# Mutations in an antibody Fv designed against KhpA

The target was the RNA-binding protein KhpA from the Terrabacteria group.

Target sequence: MEITEFATYLIQNIVKNPDLVRVRSFSGDEDATVLEILVSNDDMGAVIGKGGKNAKALRTIILAYAYVNQIKNVKINIDSF

Starting Fv, with the heavy (H:) and light (L:) chains each numbered sequentially: VH: EVKLLESGPGLVAPSESLSITCTISGFSLIFSSISWIRQPPGKGLEWLGVINPFGRTNFNSLFKSRLSITRDNSKSQVFLEMDSLQTDDTAMYYCAKRGDAVPFEYWGQGTSVTVSS VL: EIVMTQSPKFMSTSIGDRVNITCKATQNVSILLTWYQQKPGQSPQALIFLIKYRATGVPARFTGSGSGTDFTLTINNVKSEDLADYFCLQDLSRPKTFGSGTKLEIK

The structures and binding effects described here, however plausible, were computed and not measured.

## Round 1: H:F31V

H:F31V was predicted to render the binder far less potent than the starting design. In CDR-H1, H:F31 had packed against Y9 on a target helix. With valine, the complex could not be modelled reliably. The short, branched side chain probably could not replace the reach and flat surface of the ring. The mutation was dropped.

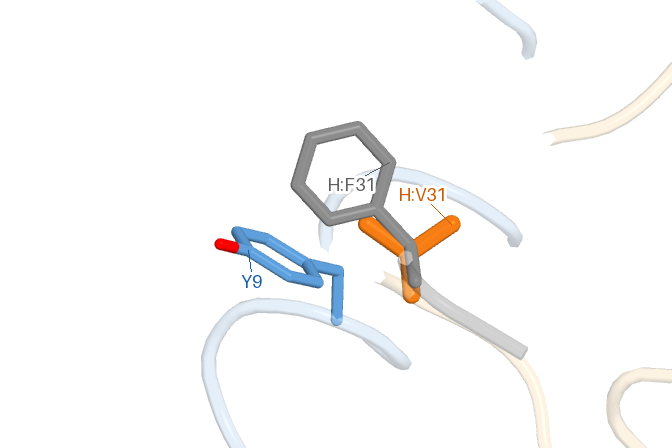
H:F31V beside target Y9, with the old side chain in gray, the new one in orange and target residues in blue. Dashes in these pictures mark polar contacts in a single prediction; the description keeps to bonds found in a majority of the models.

## Round 2: H:A101G and L:L50I

For H:A101G with L:L50I, the computed takeaway was that binding deteriorated sharply. H:A101 in CDR-H3 had only grazed the target strand at R22, V23 and R24, while L:L50 in CDR-L2 had brushed R22 and L38. No dependable binding geometry emerged, and such light contacts did little to explain the loss. Glycine can loosen a loop, but this round could not separate the two mutations. Neither was kept.

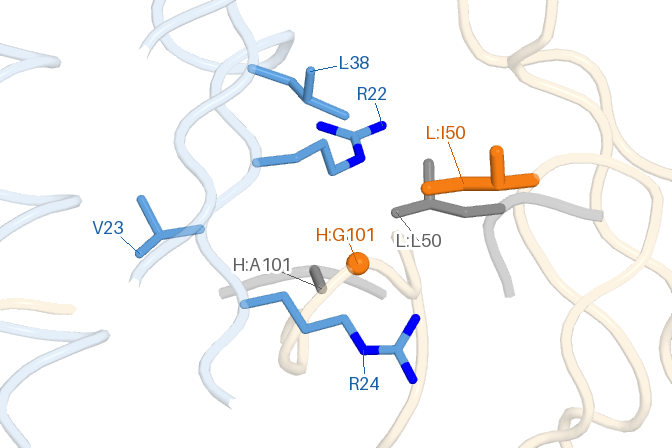
H:A101G and L:L50I with target R22, V23, R24 and L38.

## Round 3: H:P53L

With H:P53L, the binder was predicted to be tighter than the starting design. The CDR-H2 proline had made no consistent contact with the target, whereas leucine packed against Y9. It probably helped by adding nonpolar surface against the same tyrosine that H:F31 touched. This variant became the best design so far.

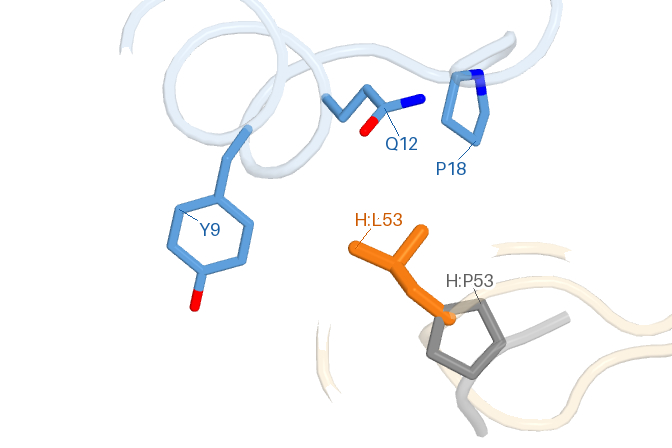
H:P53L with target Y9, Q12 and P18.

## Round 4: L:S30L and L:Y53T

Relative to the best design so far, L:S30L with L:Y53T made a much poorer predicted binder. L:S30 in CDR-L1 had hydrogen-bonded to the backbone of target F81, and L:Y53 in CDR-L2 had both packed against and hydrogen-bonded to R24. The variant's placement on the target was uncertain. Leucine lacks serine's hydroxyl and threonine lacks tyrosine's ring, so either could have been responsible. Both were discarded.

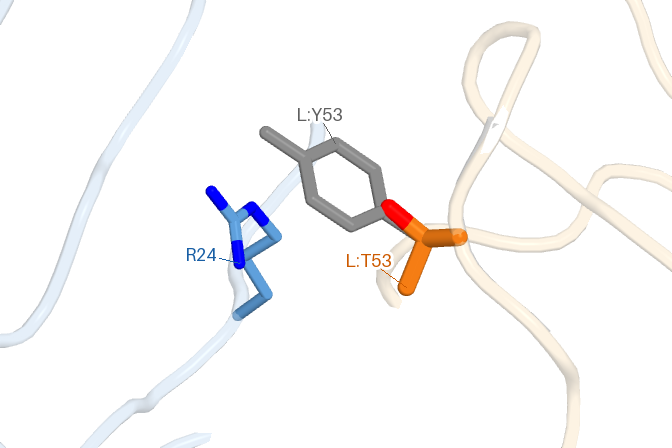
L:Y53T beside target R24.

## Round 5: H:L53V and H:R98K

What H:L53V and H:R98K together did to predicted binding was improve it. At H:53, packing moved from target Y9 to Q12. In CDR-H3, H:R98 had hydrogen-bonded to the backbone of P18, D19 and V21. Lysine kept the V21 bond and packed against D19, though its positive charge still lay near that of R22.

Elsewhere, H:S33 gained a hydrogen bond to D19 and H:F54 began packing on Q12, while L:S30 lost its bond to F81 and L:R94 its salt bridge to D19. The gain could not be assigned to either mutation alone, and both were carried forward.

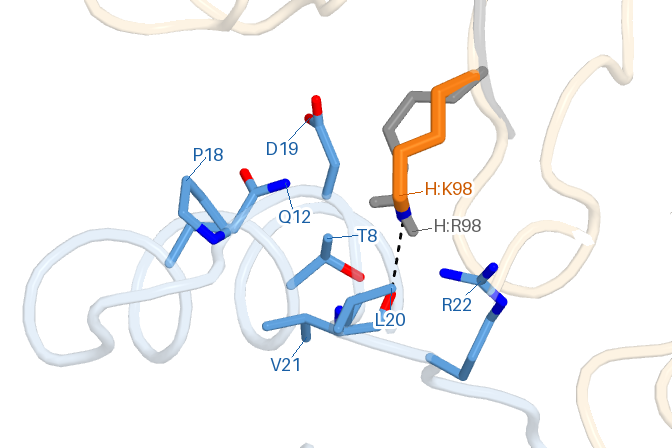
H:R98K with target P18, D19, V21 and R22.

## Round 6: H:F31Y

The H:F31Y substitution greatly reduced predicted affinity. Phenylalanine had been packing against target M1 and Y9, and tyrosine did the same, so the contacts did not explain the drop. The added hydroxyl may have been poorly accommodated. Together with round 1, this suggested that aromatic size and nonpolar character both mattered. H:F31 stayed.

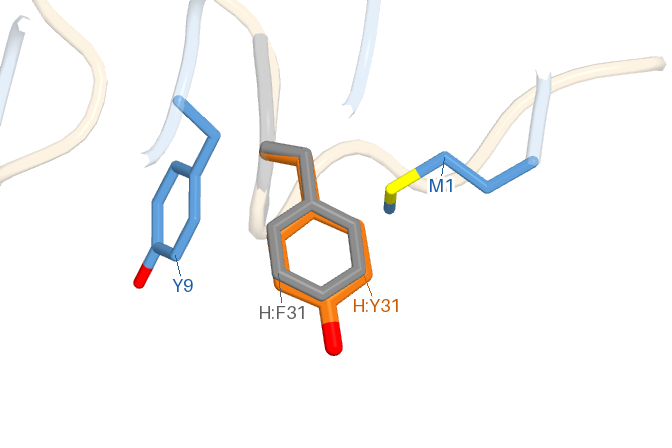
H:F31Y with target M1 and Y9.

## Round 7: H:K98R and L:Y53Q

H:K98R with L:Y53Q was predicted to leave the binder far less potent than the best design so far. H:K98 had contacted target D19 and V21, and L:Y53 had packed and hydrogen-bonded at R24. The model did not settle on a credible complex. Arginine at H:98 had been compatible with a well-defined interface earlier, which cast suspicion on the lost ring at L:53 without isolating it. Neither mutation was retained.

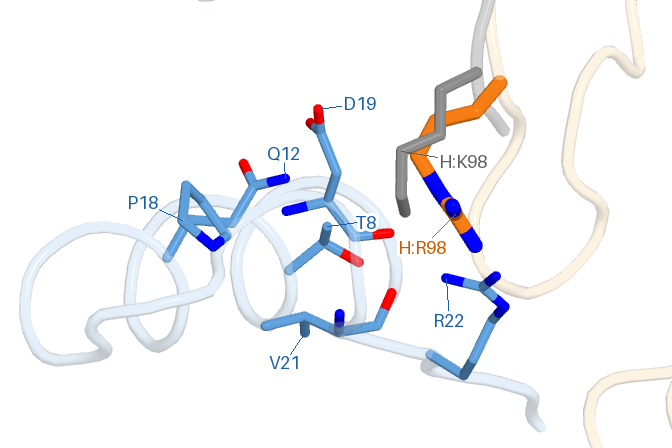
H:K98R with target P18, D19, V21 and R22.

## Round 8: H:F54L

The takeaway for H:F54L was that modelled binding deteriorated. In CDR-H2, H:F54 had spread across target Q12, N13 and P18, whereas leucine packed only against N13. A broad ring apparently covered this helical patch better than a smaller aliphatic side chain. Phenylalanine was kept.

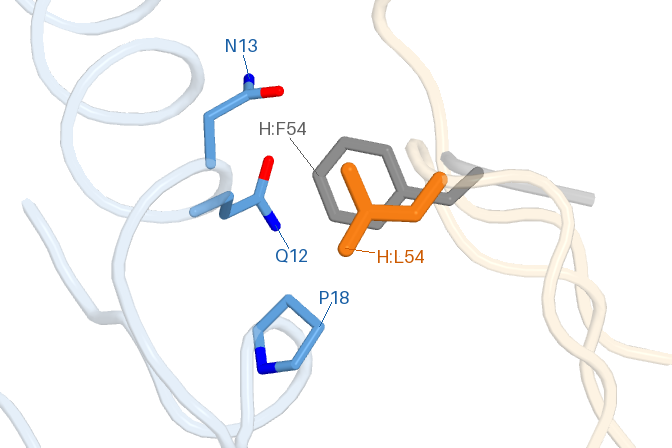
H:F54L with target Q12, N13 and P18.

## Round 9: H:K98Q

The H:K98Q variant was predicted to bind more tightly than the best design so far. Lysine had packed on target D19 and bonded to the V21 backbone, but had also held a positive charge close to R22. Neutral glutamine gave up those contacts and only skimmed R22, so relief of charge repulsion plausibly outweighed the loss.

The surroundings shifted too. H:V53 moved from Q12 to Y9, H:A101 and framework residue L:F49 packed against R24, and H:S33 lost its bond to D19. H:Q98 was carried forward.

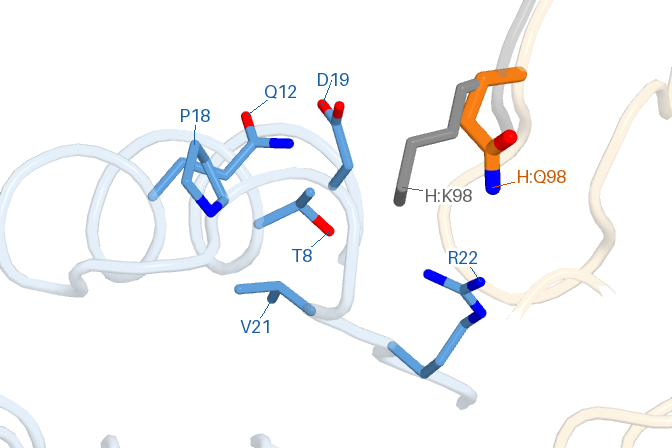
H:K98Q with target D19, V21 and R22.

## Round 10: L:D91Q

Relative to the best design so far, L:D91Q made a far poorer binder in the prediction. L:D91 in CDR-L3 had formed a salt bridge with target R22, and with glutamine no trustworthy complex was obtained. An amide can hydrogen-bond but cannot balance arginine's charge, which suggested that the ion pair anchored the interface. The aspartate stayed.

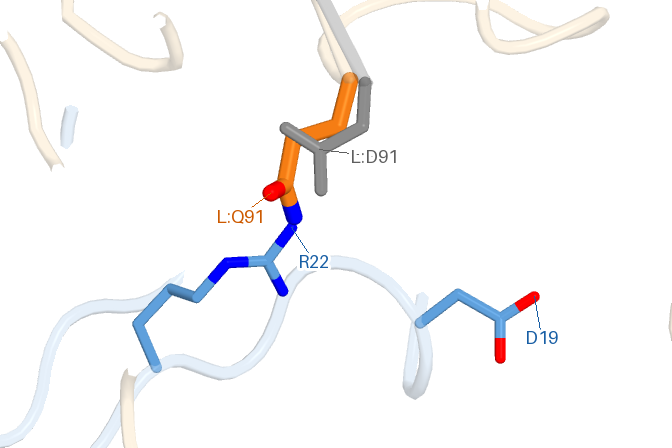
L:D91Q with target D19 and R22.

## Round 11: H:D100K

What H:D100K did to computed binding was reduce it. In CDR-H3, H:D100 had hydrogen-bonded to target T4, T8 and the E5 backbone, and packed against T4, E5 and V23. Lysine preserved the packing on T4 and E5 and a main-chain hydrogen bond with V23, but lost the bonds to the helix. A short carboxylate can accept hydrogen bonds from threonine hydroxyls and backbone amides, which lysine's ammonium group cannot. That probably explained the loss, and H:D100 remained.

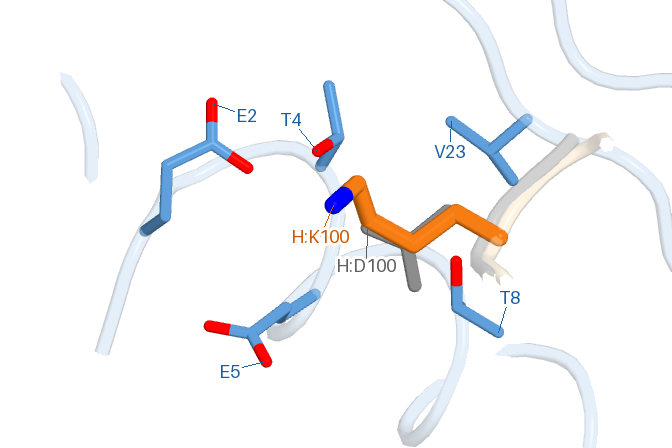
H:D100K with target T4, E5, T8 and V23.

## Round 12: H:Q98D and H:A101T

The H:Q98D and H:A101T substitutions together sharply reduced predicted affinity. H:Q98 had lightly touched target R22, but aspartate made no lasting contact despite its complementary charge. H:T101 exchanged alanine's packing on R24 for packing on R22 and V23 and a bond to the V23 backbone. Meanwhile, H:D100 lost its hold on T4 and the E5 backbone. Either mutation may have disturbed the loop around that aspartate, and both were dropped.

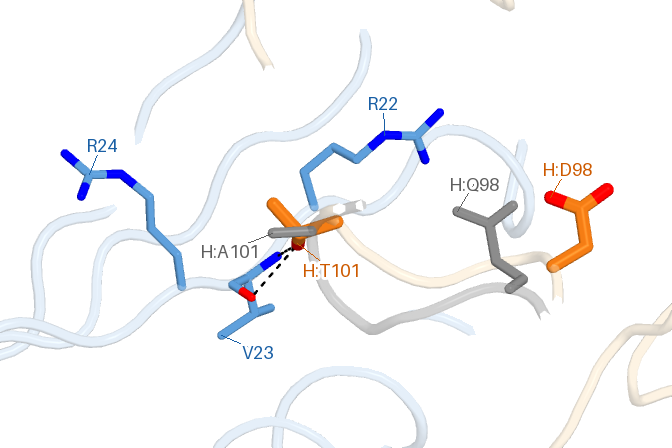
H:Q98D and H:A101T with target R22, V23 and R24.

## Round 13: H:S33Y and L:L50G

H:S33Y with L:L50G was expected to render the binder much less potent than the best design so far. H:S33 in CDR-H1 had been in marginal contact with target D19, as had L:L50 with R22, R24 and L38. The variant could not be placed on the target with confidence. Tyrosine might have crowded the D19 region, or glycine might have left a gap. Neither was adopted.

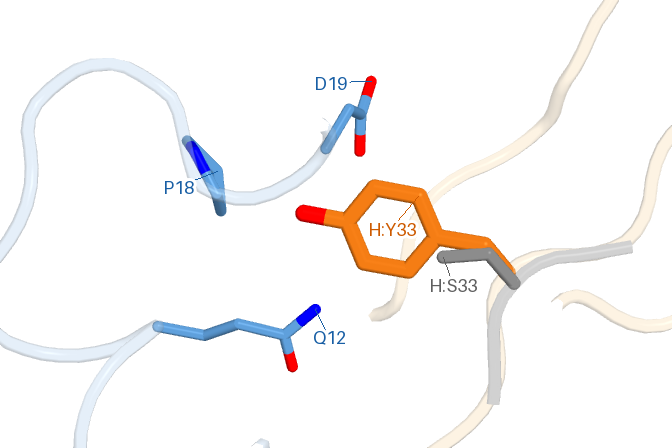
H:S33Y with target Q12, P18 and D19.

## Round 14: L:Y53H

For L:Y53H, the takeaway was that predicted binding held about steady. Tyrosine at this stage only packed against target R24, while histidine both packed and hydrogen-bonded there. The added bond brought no evident gain. A flat ring against arginine may have been what counted, consistent with the poor results for the pairs containing threonine or glutamine here. L:Y53 was retained.

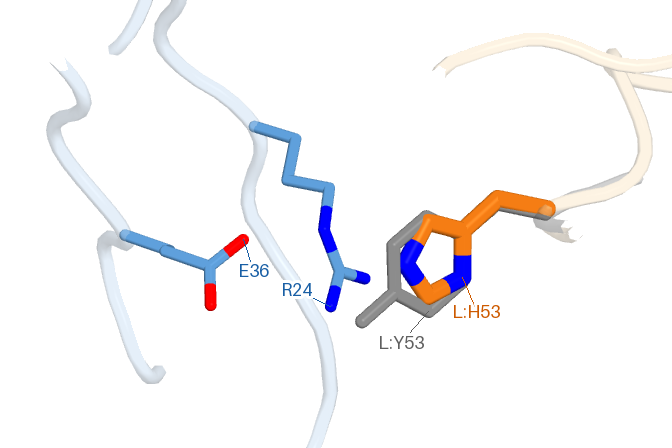
L:Y53H with target R24 and E36.

## Round 15: H:D100L and L:L50W

With H:D100L and L:L50W, the modelled binder was far weaker than the best design so far. H:L100 packed on target T4, E5 and T8 and kept the main-chain bond with V23, but lost aspartate's hydrogen bonds to the helix. L:W50 turned leucine's glancing contacts into packing on R22, R24, E36 and L38. L:S30 also packed on F81, while H:A101 left R24.

The wider packing did not rescue the design. Losing the aspartate probably contributed, as in round 11, though tryptophan's own effect was unresolved. Both mutations were discarded.

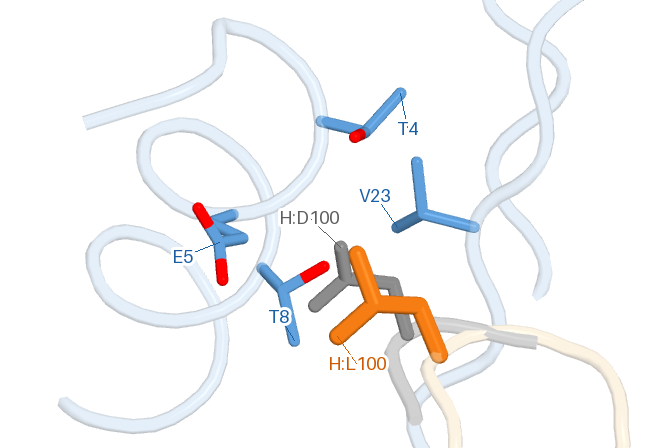
H:D100L with target T4, E5, T8 and V23.

## Round 16: L:L50I

Relative to the best design so far, L:L50I made a roughly equivalent predicted binder. Leucine had brushed target R22, R24 and L38, and the similarly sized isoleucine packed against R22. This tolerance pointed to H:A101G as the likelier cause of the loss in round 2, although the surrounding design had since changed. L:L50 stayed.

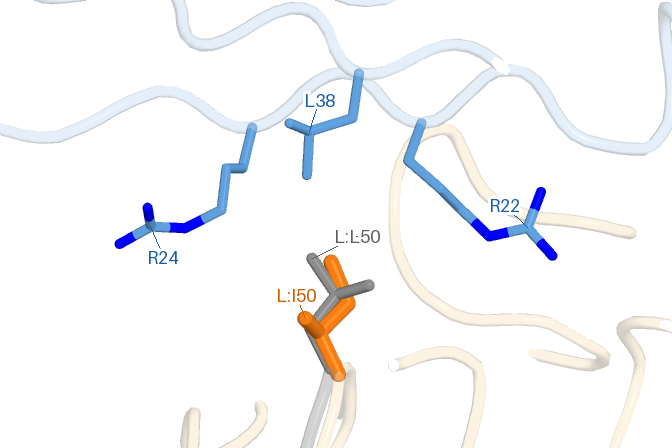
L:L50I with target R22, R24 and L38.

## The best design

The best design overall came from round 9 and differed from the start by H:P53V and H:R98Q. It was predicted to bind far better than the starting Fv, with a confidently modelled interface.

Final sequence: VH: EVKLLESGPGLVAPSESLSITCTISGFSLIFSSISWIRQPPGKGLEWLGVINVFGRTNFNSLFKSRLSITRDNSKSQVFLEMDSLQTDDTAMYYCAKQGDAVPFEYWGQGTSVTVSS VL: EIVMTQSPKFMSTSIGDRVNITCKATQNVSILLTWYQQKPGQSPQALIFLIKYRATGVPARFTGSGSGTDFTLTINNVKSEDLADYFCLQDLSRPKTFGSGTKLEIK

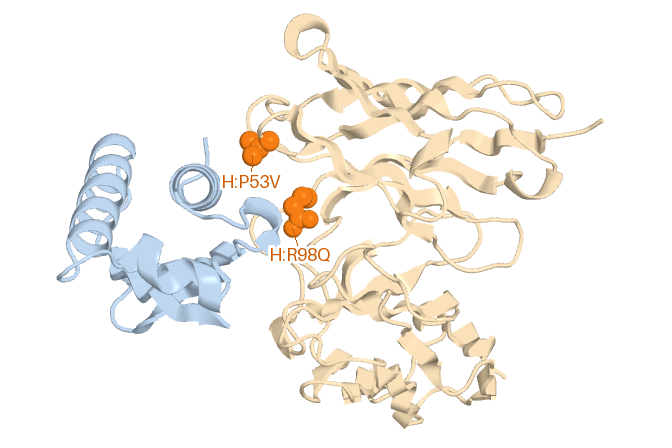
The final complex, with the target in pale blue, the binder in pale orange and side chains that differ from the start as orange spheres.

## What KhpA wanted from a binder

Along the target's helical face, the predictions favored phenylalanine at H:31 against M1 and Y9, phenylalanine at H:54 across Q12, N13 and P18, and an aliphatic residue at H:53 near Y9. They also favored aspartate at H:100, which bonded to T4, E5 and T8 while its backbone paired with V23.

At R22, they favored an acidic partner at L:91 and neutral glutamine nearby at H:98. R24 was suited by a ring at L:53, either tyrosine or histidine, alongside L:F49 and H:A101. Leucine or isoleucine served at L:50. In the final model, L:I31 and L:L32 also packed on F81 and L:R94 formed a salt bridge with D19, though these positions were never varied.

The predictions argued against shrinking either phenylalanine, adding a hydroxyl at H:31, replacing the aspartates at H:100 and L:91, or placing positive charge beside R22. With less certainty, because it was only changed in pairs, they favored leaving H:A101 alone.